Target, a YhcN/YlaJ family sporulation lipoprotein from Bacillaceae (possibly a single domain): MIKRTNPEPMDIINGMDEKDEKGLISKVKETVANEDTIYDVIVVKNDKKIIVAYKVKHLQRFHMKKIEKTVTEHLEEKFPKNDFIVSSDYKIFLESVRLNELLKEKDVPEKKARKKFKEIEELQKELI

Starting antibody Fv: VH: QVQLVQSGAELKKPGSSVKVSCKASGYTFTLHSMNWVKQAPGQGLEWIGRIFPFNGRTHYNQDFKDKATLTVDKSTNTAYMELSSLRSEDTAVYYCARGLPIGLEDWGQGTLVTVSS VL: DIQMTQSPSTLSASVGDRVTITCKASENIEEDVSWYQQKPGKAPKLLIYGADSLQTGVPSRFSGSGSGTDFTLTISSLQPDDFATYYCGQDMDEIFTFGQGTKVEVK

In silico complex, binder last:
């Protein structure tokens, strides 16, 4: 059984429980997707940490760091209880998609999912 | 389960217009783009464009920007594609497809539009 | 727009053959390639995303590889169910584009 909206307690990666804070992942995606330079947003949550990765319009690739800063500030302002890992980098985007697909599999080990999440976080730090 | 159910086949005369619907179920409609794809008889796939239902933003293949208009009705979870000024080369099967970060994962059954005089 | 040039356009093969289909992008698209299978009268089905990742439920005889501009789809041992048309697709810069397709047919 796969439950996309109610991951087990503090180590849940694939979004928020509808009962707990209905639509947090949805609200995060919508906040980011309102940026006209951005499309194809992926959001993956591990406890308070949220990875937000997206594709950027070709003409805006020279402004990736500015876009990341703007998006981060907006998300931190709107969702102050969460820590955001924001990336315009395609490799981070793809790895986040892969993690999300892993979470759809039956009986995915929680330790494997958390390890993957941490690796993505560390990869983003290397790109700063 | 994700389902995309398209409206039925259309037989149209040149110069008229057609509006194809795609009703979505089994997922949160506003969180994913809805894409439209043309396949003329015996031909390959041609992406027309997509719409993001939460804000109505669209991306169009340049070849279709004067041909196709994409809209959504969030209250009925339905996407629409209108084709204008129909010509014989618009004869094709038209698909809707849900866009995910991984690509076009879920597809409708297709709608045949036939344009003949 | 980023163009995807797919080859060959038609491929004749027998059950058990190793089949390789290539797709070349007109500019660097990283790994933003997806592969689709389509059988007559049916909608396309996503097989591979991110150049090399299998979609859930896709048999392991399918594999993808490549980065940058050159990508391949490989069927290691063709099965009767694999006679179909295959497309690559990319979505790197707002405009999604498909390759022209490769029809894999019985030899």
């Amino acid at each position: 059984m796969i439950k996309r909206t109610n991951p087990e307690p503090m180590d849940i990666i694939n979004g928020m429980d509808e009962k707990d804070e209905k639509g947090l992942i949805s609200k995060v995606k919508e906040t980011v997707a309102n940026e006209d330079t951005i499309y194809d947003v992926i959001v993956v949550k591990n406890d308070k940490k949220i990875i937000v990765a997206y594709k950027v319009k070709h003409l805006q690739r020279f402004h990736m760091k500015k876009i990341e800063k703007t998006v981060t500030e907006h998300l931190e302002e709107k969702f102050p209880k969460n820590d955001f890992i924001v990336s315009s980098d395609y490799k981070i985007f793809l790895e986040s998609v892969r993690l999300n697909e892993l979470l759809k599999e039956k009986d995915v080990p929680e330790k494997k999912a958390r390890k993957k999440f941490k690796e993505i976080e560390e990869l983003q730090k290397e790109l700063i | 389960q994700v389902q995309l159910v398209q409206s039925g086949a259309e037989l149209k005369k040149p110069g008229s217009s057609v509006k194809v619907s795609c009703k979505a179920s089994g997922y949160t409609f506003t969180l994913h783009s809805m894409n439209w794809v043309k396949q003329a008889p015996g031909q390959g796939l041609e992406w027309i464009g997509r719409i993001f239902p939460f804000n109505g933003r669209t991306h169009y293949n340049q070849d279709f920007k004067d041909k196709a208009t994409l809209t959504v009705d969030k209250s009925t979870n339905t996407a629409y594609m209108e084709l204008s000024s129909l010509r014989s080369e618009d004869t094709a099967v038209y698909y809707c497809a849900r866009g995910l970060p991984i690509g076009l994962e879920d597809w409708g059954q297709g709608t045949l539009v036939t344009v003949s005089s | 727009d980023i163009q995807m040039t797919q080859s060959p356009s038609t491929l004749s093969a027998s059950v058990g053959d190793r089949v390789t289909i290539t797709c070349k992008a007109s500019e660097n698209i990283e790994e933003d390639v997806s592969w689709y299978q389509q059988k007559p009268g049916k909608a396309p089905k996503l097989l591979i995303y991110g150049a090399d990742s299998l979609q859930t439920g896709v048999p392991s005889r399918f594999s993808g590889s490549g980065s940058g501009t050159d990508f391949t789809l490989t069927i290691s041992s063709l099965q009767p169910d694999d006679f179909a048309t295959y497309y690559c697709g990319q979505d790197m810069d707002e405009i999604f584009t498909f390759g022209q397709g490769t029809k894999v047919e019985v030899k």

The site spans helical residues, including Lys29, Ala33, Tyr90, Phe93, Leu94, Val97 and Arg98, the strand residues Tyr39, Asp40 and Lys55, and the loop residue Lys57. Antibody residues carry HC (heavy chain) or LC (light chain); all others belong to the target. Numbering is sequential along each chain.

Structures and binding effects here are model predictions, and experiments might show otherwise. Each mutant is compared with the parent, the best design so far.

Q: Could HC p.Leu31Phe + HC p.Pro101Leu + LC p.Glu30Asp weaken the interaction?

A: Yes, it is predicted to weaken it greatly. In the parent, HC Leu31 rests on Ser26, HC Pro101 on Ile42, Phe93 and Val97, and LC Glu30 on Tyr90. Two larger side chains and one shorter may spoil that fit, but the mutant has no reliable placement to check.

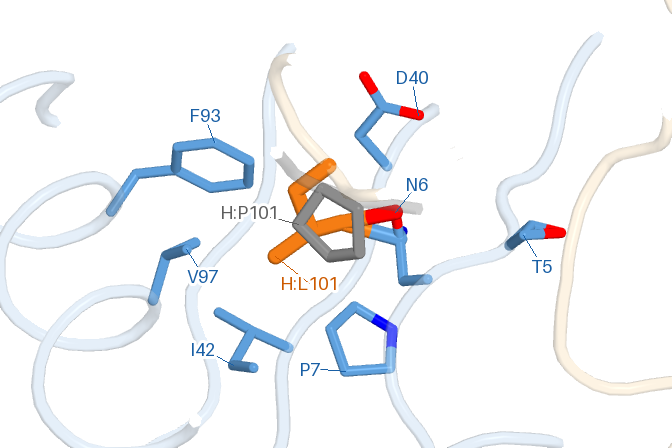
HC p.Pro101Leu near Ile42, Phe93 and Val97, with old side chains gray, new ones orange and target residues blue. Dashes in these pictures mark polar contacts in a single prediction; the discussion ignores those that don't recur across predictions.

Q: Does HC p.Pro101Leu + LC p.Asp32Ser push affinity up or down?

A: Down, the prediction says. HC Leu101, in CDR-H3, keeps proline's partners and adds Asp40 and Val41. In CDR-L1, however, neutral LC Ser32 still touches Tyr90 but loses aspartate's salt bridge with Lys55. The extra packing may not repay the missing charge pair.

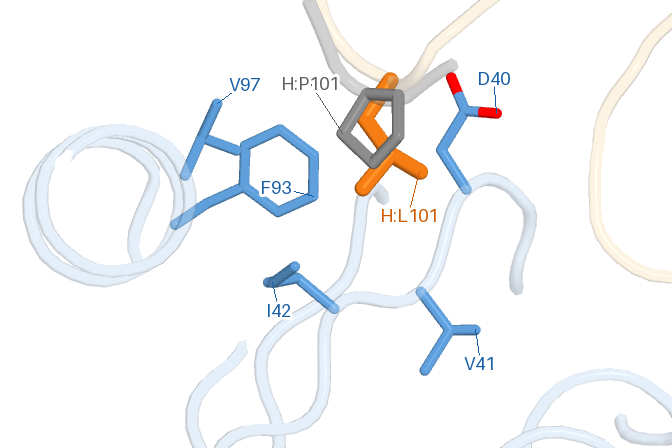
HC p.Pro101Leu with Asp40, Val41, Ile42, Phe93 and Val97.

Q: What's the verdict on HC p.Leu31Gly + HC p.Pro101Leu + LC p.Asp32Glu?

A: Unfavourable, with far weaker predicted binding. Glycine removes the CDR-H1 side chain that meets Ser26, leucine enlarges HC 101, and glutamate keeps the charge facing Lys55 but lengthens its reach. No dependable complex emerges, so the cause stays open.

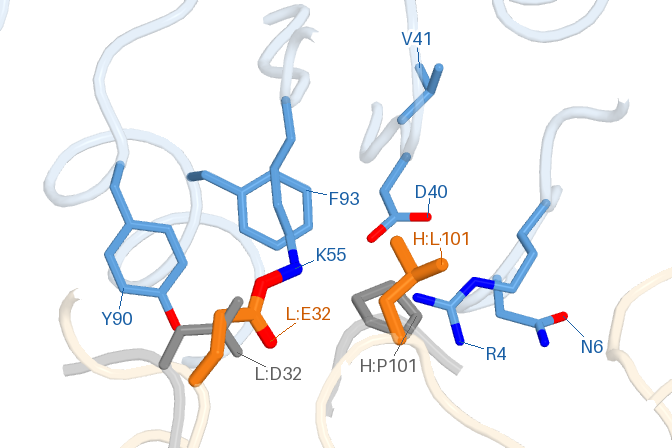
HC p.Pro101Leu + LC p.Asp32Glu near Lys55, Tyr90 and Phe93.

Q: What is the net effect of HC p.Asn55Val + LC p.Ser53Lys + LC p.Glu94Phe?

A: A large predicted loss. In the parent, HC Asn55 grazes Ala33 and Asn34, LC Ser53 hydrogen-bonds to Arg98, and LC Glu94 lies against Tyr39 and Lys57. Lysine could repel Arg98 and phenylalanine could crowd its neighbours, though the mutant's position is too uncertain to tell.

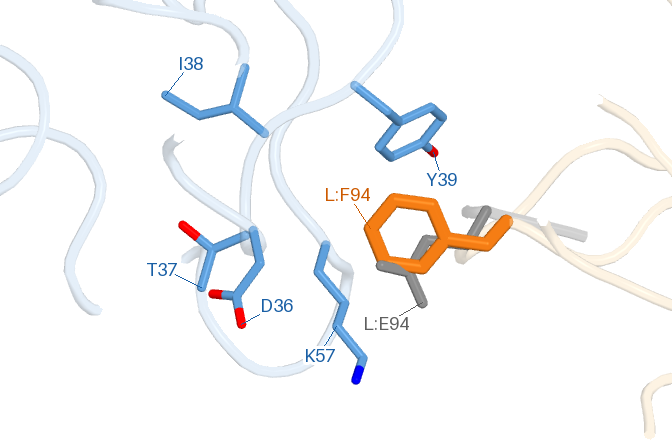
LC p.Glu94Phe near Tyr39 and Lys57.

Q: Can HC p.His59Phe + HC p.Gly99Pro out-bind the parent?

A: Yes, by prediction it can, and it becomes the parent. HC Phe59, in CDR-H2, keeps histidine's contact with Tyr39 and adds Lys57. HC 99 has no lasting target contact as either residue, but neighbouring HC Leu100 now meets Glu101. Proline may steady CDR-H3, although neither mutation is tested alone.

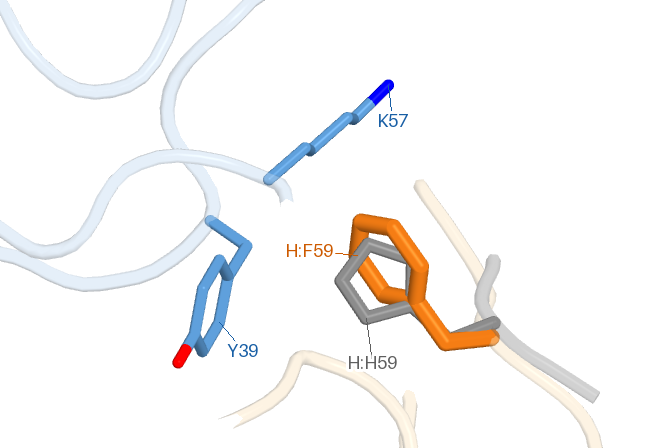
HC p.His59Phe with Tyr39 and Lys57.

Q: Could HC p.Pro101Val + LC p.Asp93Ala weaken the interaction?

A: Yes, it likely weakens it severely. The parent's HC Pro101 sits on Phe93 and Val97, while LC Asp93, in CDR-L3, touches His58 and makes a backbone hydrogen bond with Tyr39. Losing proline's ring and trimming aspartate might loosen both loops, but no trustworthy structure shows this.

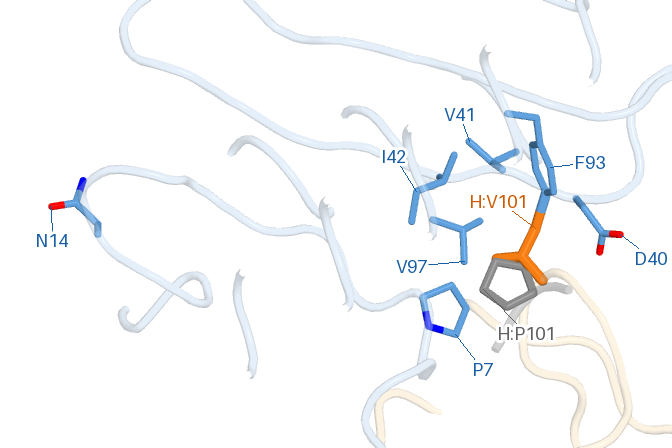
HC p.Pro101Val near Ile42, Phe93 and Val97.

Q: Which way does HC p.Arg98Ser + HC p.Ile102Leu + LC p.Tyr49Glu move affinity?

A: Far down, as modelled, with no settled binding position. Serine removes a positive charge near Lys104, which should help. But leucine reshapes a side chain fitted against Tyr90, Phe93, Leu94 and Val97. Glutamate replaces a framework ring covering Leu94, Val97, Arg98 and Glu101, plausibly putting charge where a broad surface fits better.

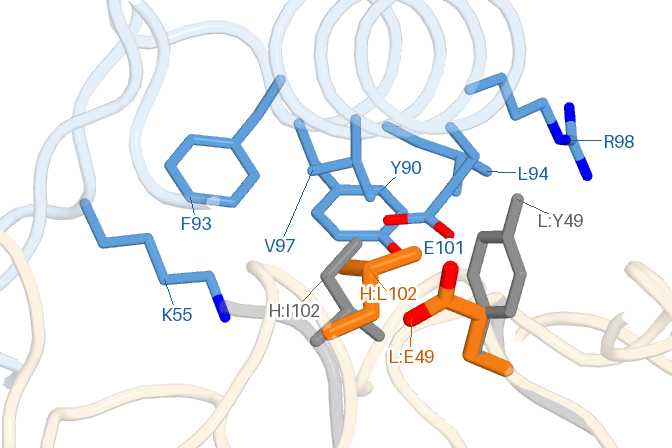
HC p.Ile102Leu + LC p.Tyr49Glu laid onto the parent's pose, near Phe93, Leu94, Val97, Arg98 and Glu101.

Q: What's the verdict on HC p.Leu100Phe + LC p.Gly50Arg?

A: Strongly unfavourable for predicted binding. The parent's HC Leu100 contacts Val97 and Glu101, and LC Gly50, in CDR-L2, just brushes Leu94 and Arg98. Both mutations add bulk, and arginine brings like charge toward Arg98. Crowding is plausible, but the mutant cannot be placed reliably.

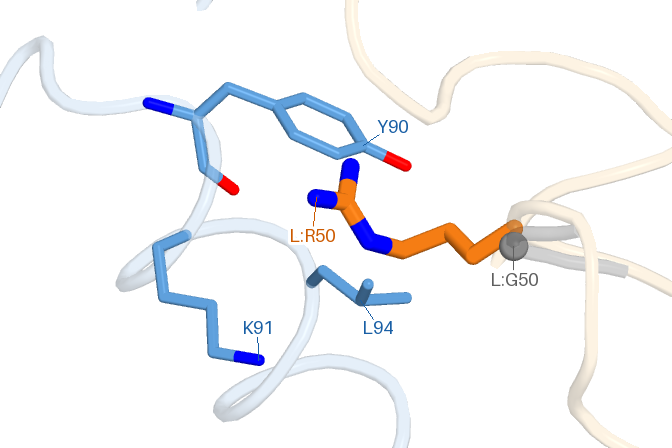
LC p.Gly50Arg laid onto the parent's pose, near Tyr90, Lys91 and Leu94.

Q: What is the net effect of HC p.Arg57Trp + LC p.Tyr49Arg + LC p.Asp91Pro?

A: A heavy loss in computed binding, without a credible complex. Tryptophan replaces an arginine bonded to the Ile38 backbone, and LC Arg49 would put positive charge beside Arg98. Proline removes a like charge near Asp40 but constrains a backbone that bonds to Lys55. Any of these could be responsible.

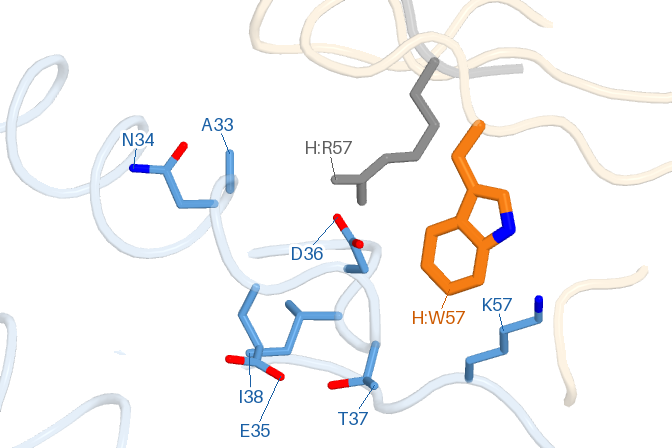
HC p.Arg57Trp near Ala33, Asn34, Glu35, Asp36 and Ile38.

Q: Can HC p.Thr28Pro + HC p.Pro101Val + LC p.Glu94Ala out-bind the parent?

A: No, it is predicted to fall short. HC Pro28 packs against Asp17, Glu18 and Glu21, where threonine hardly reached. HC Val101 retains Phe93 and Val97 but loses the backbone bond to Lys55. LC Ala94 keeps Tyr39 but gives up Lys57, perhaps being too short to span both.

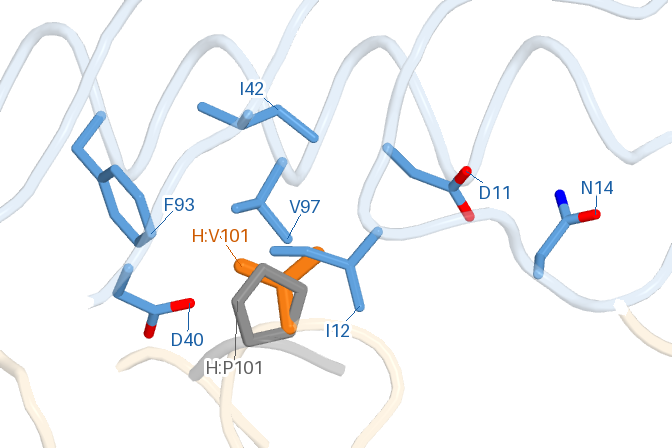
HC p.Pro101Val with Asp40, Ile42, Phe93 and Val97.

Q: Could HC p.Leu31Met + HC p.Phe52Leu + LC p.Asp32Asn weaken the interaction?

A: Yes, it likely does. HC Met31 adds Glu30 but loses the backbone bond to Lys29, and HC Leu52 largely withdraws from Tyr39. LC Asn32 has aspartate's shape without its charge: the Lys55 salt bridge goes and Tyr90 contact fades. This echoes the serine mutant and suggests that the charge matters.

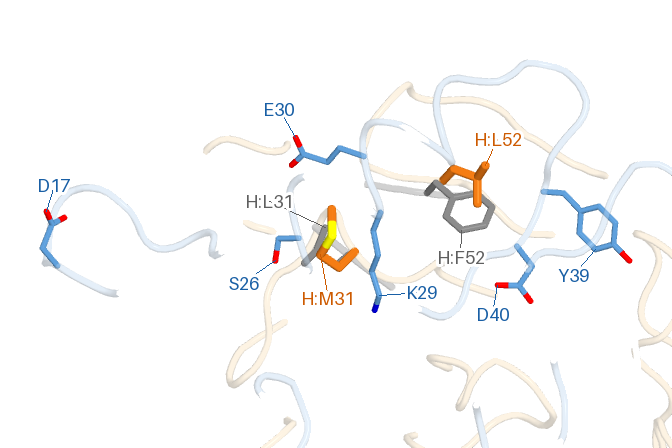
HC p.Leu31Met + HC p.Phe52Leu with Ser26, Lys29, Glu30 and Tyr39.

Q: Does LC p.Glu30Phe + LC p.Asp91Gly + LC p.Glu94Val push affinity up or down?

A: Up, the prediction says, making this the new parent. LC Phe30 offers Tyr90 an aromatic partner in place of an acid. LC Gly91 keeps the backbone bond to Lys55 while removing the negative charge beside Asp40, which now forms a salt bridge with HC Arg50. LC Val94 still spans Tyr39 and Lys57, though a bond to the His58 backbone goes. Less repulsion and less buried charge may together explain the gain.

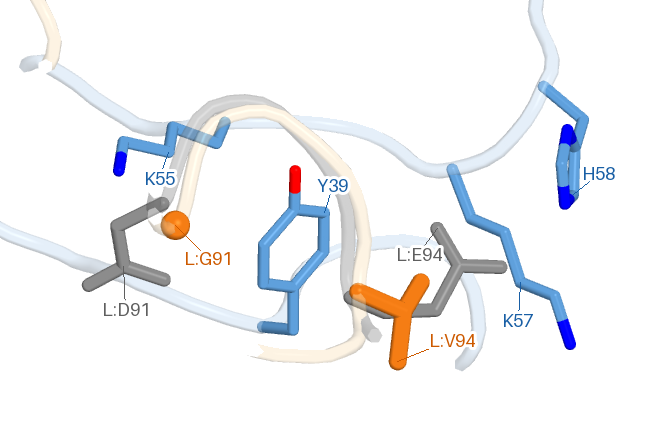
LC p.Glu94Val + LC p.Asp91Gly with Tyr39, Lys55, Lys57 and His58.

Q: What's the verdict on HC p.Tyr27Leu + HC p.Leu100Phe + LC p.Tyr49Ile?

A: Unfavourable, with much weaker binding expected. HC 27 has no stable contact before or after. HC Phe100 trades Glu101 for Asn100 and Lys104. LC Ile49 keeps Glu101 but loses Val97 and Arg98, and HC Ile102 leaves Leu94. The antibody seems to cover this helix less fully.

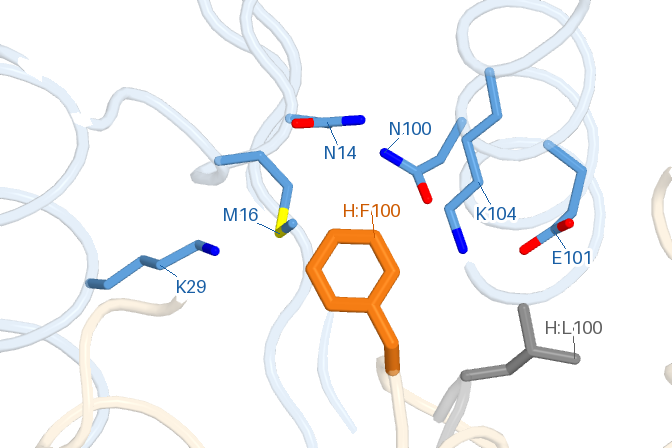
HC p.Leu100Phe with Asn100, Glu101 and Lys104.

Q: What is the net effect of HC p.Phe52Leu + LC p.Met92Leu?

A: Essentially none is predicted, and the parent stays. HC 52 makes no lasting contact in either design. LC Leu92 reproduces methionine's packing against Tyr90 and its backbone bond to Tyr39, so either hydrophobic side chain appears to serve.

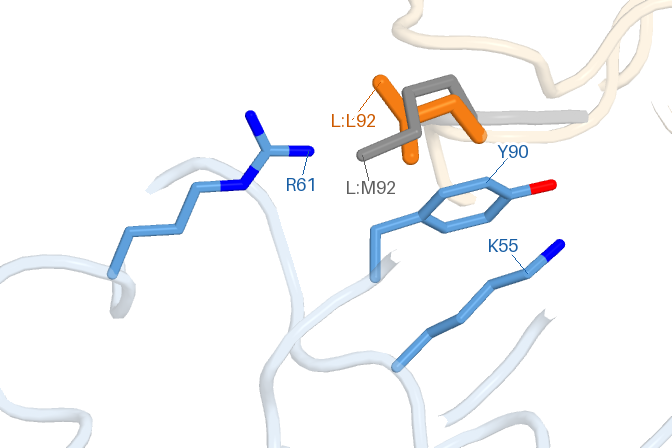
LC p.Met92Leu with Lys55, Arg61 and Tyr90.

Q: Can LC p.Glu31Ile + LC p.Asp52Gln + LC p.Val94Asp out-bind the parent?

A: No, it falls far short in the prediction. LC Ile31 adds Tyr90 to its Leu94 contact, but neutral LC Gln52 forfeits the Arg98 salt bridge. LC Asp94 pairs with Lys57 while leaving Tyr39. The antibody shifts and the bridge from HC Arg50 to Asp40 breaks, so the new charge pair apparently cannot offset the losses.

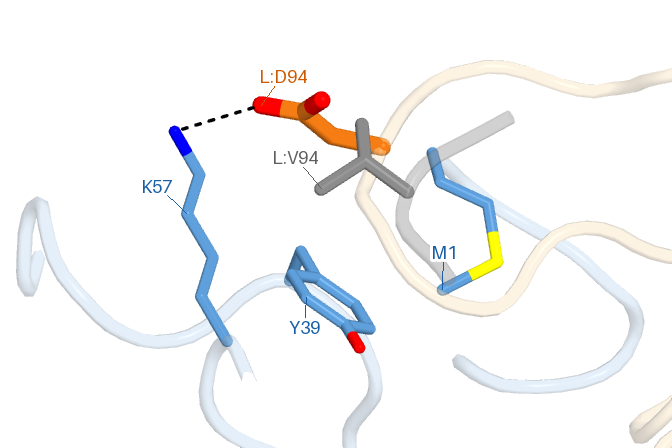
LC p.Val94Asp with Tyr39 and Lys57.

Q: Could HC p.Tyr27Gln + HC p.Pro101Tyr + LC p.Ser53Tyr weaken the interaction?

A: Yes, it likely weakens it greatly. HC 27 remains without a firm contact. HC Tyr101 adds Val41, Ile42 and hydrogen bonds to Lys29 and Lys55. LC Tyr53 leans on Arg98 in place of serine's hydrogen bond, while LC Tyr49 loses Arg98 and LC Met92 loses Tyr90. The new rings may displace their neighbours, though the contacts only partly explain so large a drop.

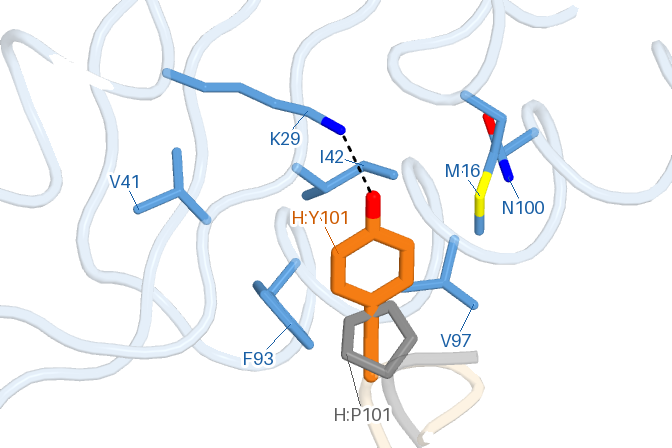
HC p.Pro101Tyr with Lys29, Val41, Ile42, Phe93 and Val97.

Q: Which way does HC p.Phe52Leu + HC p.Phe59His + LC p.Glu31Trp move affinity?

A: Up, as modelled, and these mutations are kept. Where glutamate met only Leu94, LC Trp31 spreads across Tyr90, Lys91 and Leu94, a surface suited to a broad ring. HC Leu52 merely grazes Ala33, and the restored HC His59 loosens its Tyr39 contact. HC Asn55 gains a bond to the Ala33 backbone, while the Asp40 salt bridge disappears. Tryptophan is a plausible contributor, but is not tested alone.

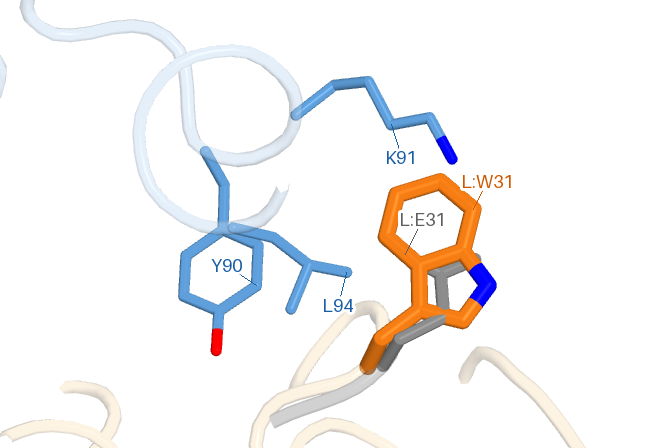
LC p.Glu31Trp with Tyr90, Lys91 and Leu94.

This last mutant is the best overall, predicted to bind far better than the start and with a confidently modelled interface. It carries HC p.Phe52Leu + HC p.Gly99Pro + LC p.Glu30Phe + LC p.Glu31Trp + LC p.Asp91Gly + LC p.Glu94Val.

Final design: VH: QVQLVQSGAELKKPGSSVKVSCKASGYTFTLHSMNWVKQAPGQGLEWIGRILPFNGRTHYNQDFKDKATLTVDKSTNTAYMELSSLRSEDTAVYYCARPLPIGLEDWGQGTLVTVSS VL: DIQMTQSPSTLSASVGDRVTITCKASENIFWDVSWYQQKPGKAPKLLIYGADSLQTGVPSRFSGSGSGTDFTLTISSLQPDDFATYYCGQGMDVIFTFGQGTKVEVK

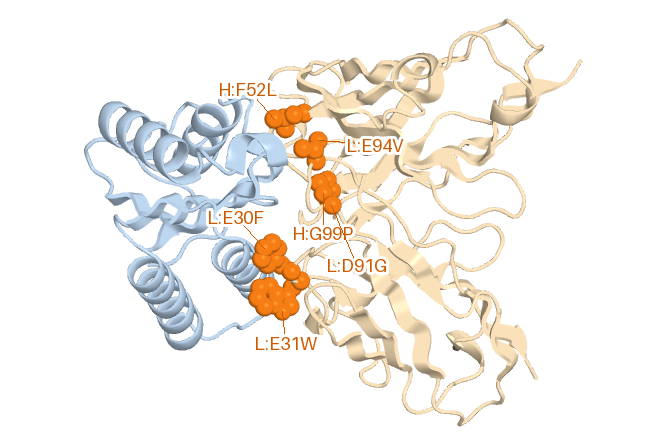
The whole final complex, with the target pale blue, the antibody pale orange and side chains differing from the start as orange spheres.

Since every mutant combines mutations, preferences at single positions remain inferences. The predictions favour hydrophobic cover from Tyr90 to Val97: aromatic rings at LC 30 and LC 31, tyrosine at LC 49, methionine or leucine at LC 92, and HC Leu100, HC Pro101 and HC Ile102 in CDR-H3. They favour aspartates at LC 32 and LC 52 to pair with Lys55 and Arg98, with LC Ser53 supplying a further hydrogen bond.

Along the strands, the predictions favour glycine at LC 91, valine at LC 94 and preserved CDR-L3 backbone bonds with Tyr39 and Lys55. HC Leu31 and HC Arg57 hold the region from Ser26 to Asp36, while HC 52 appears tolerant of leucine.

The changes to avoid, on these predictions, are replacing HC Pro101 or LC Tyr49, neutralising either salt-bridging aspartate, enlarging HC Leu100, and placing like charges beside Asp40 or Arg98.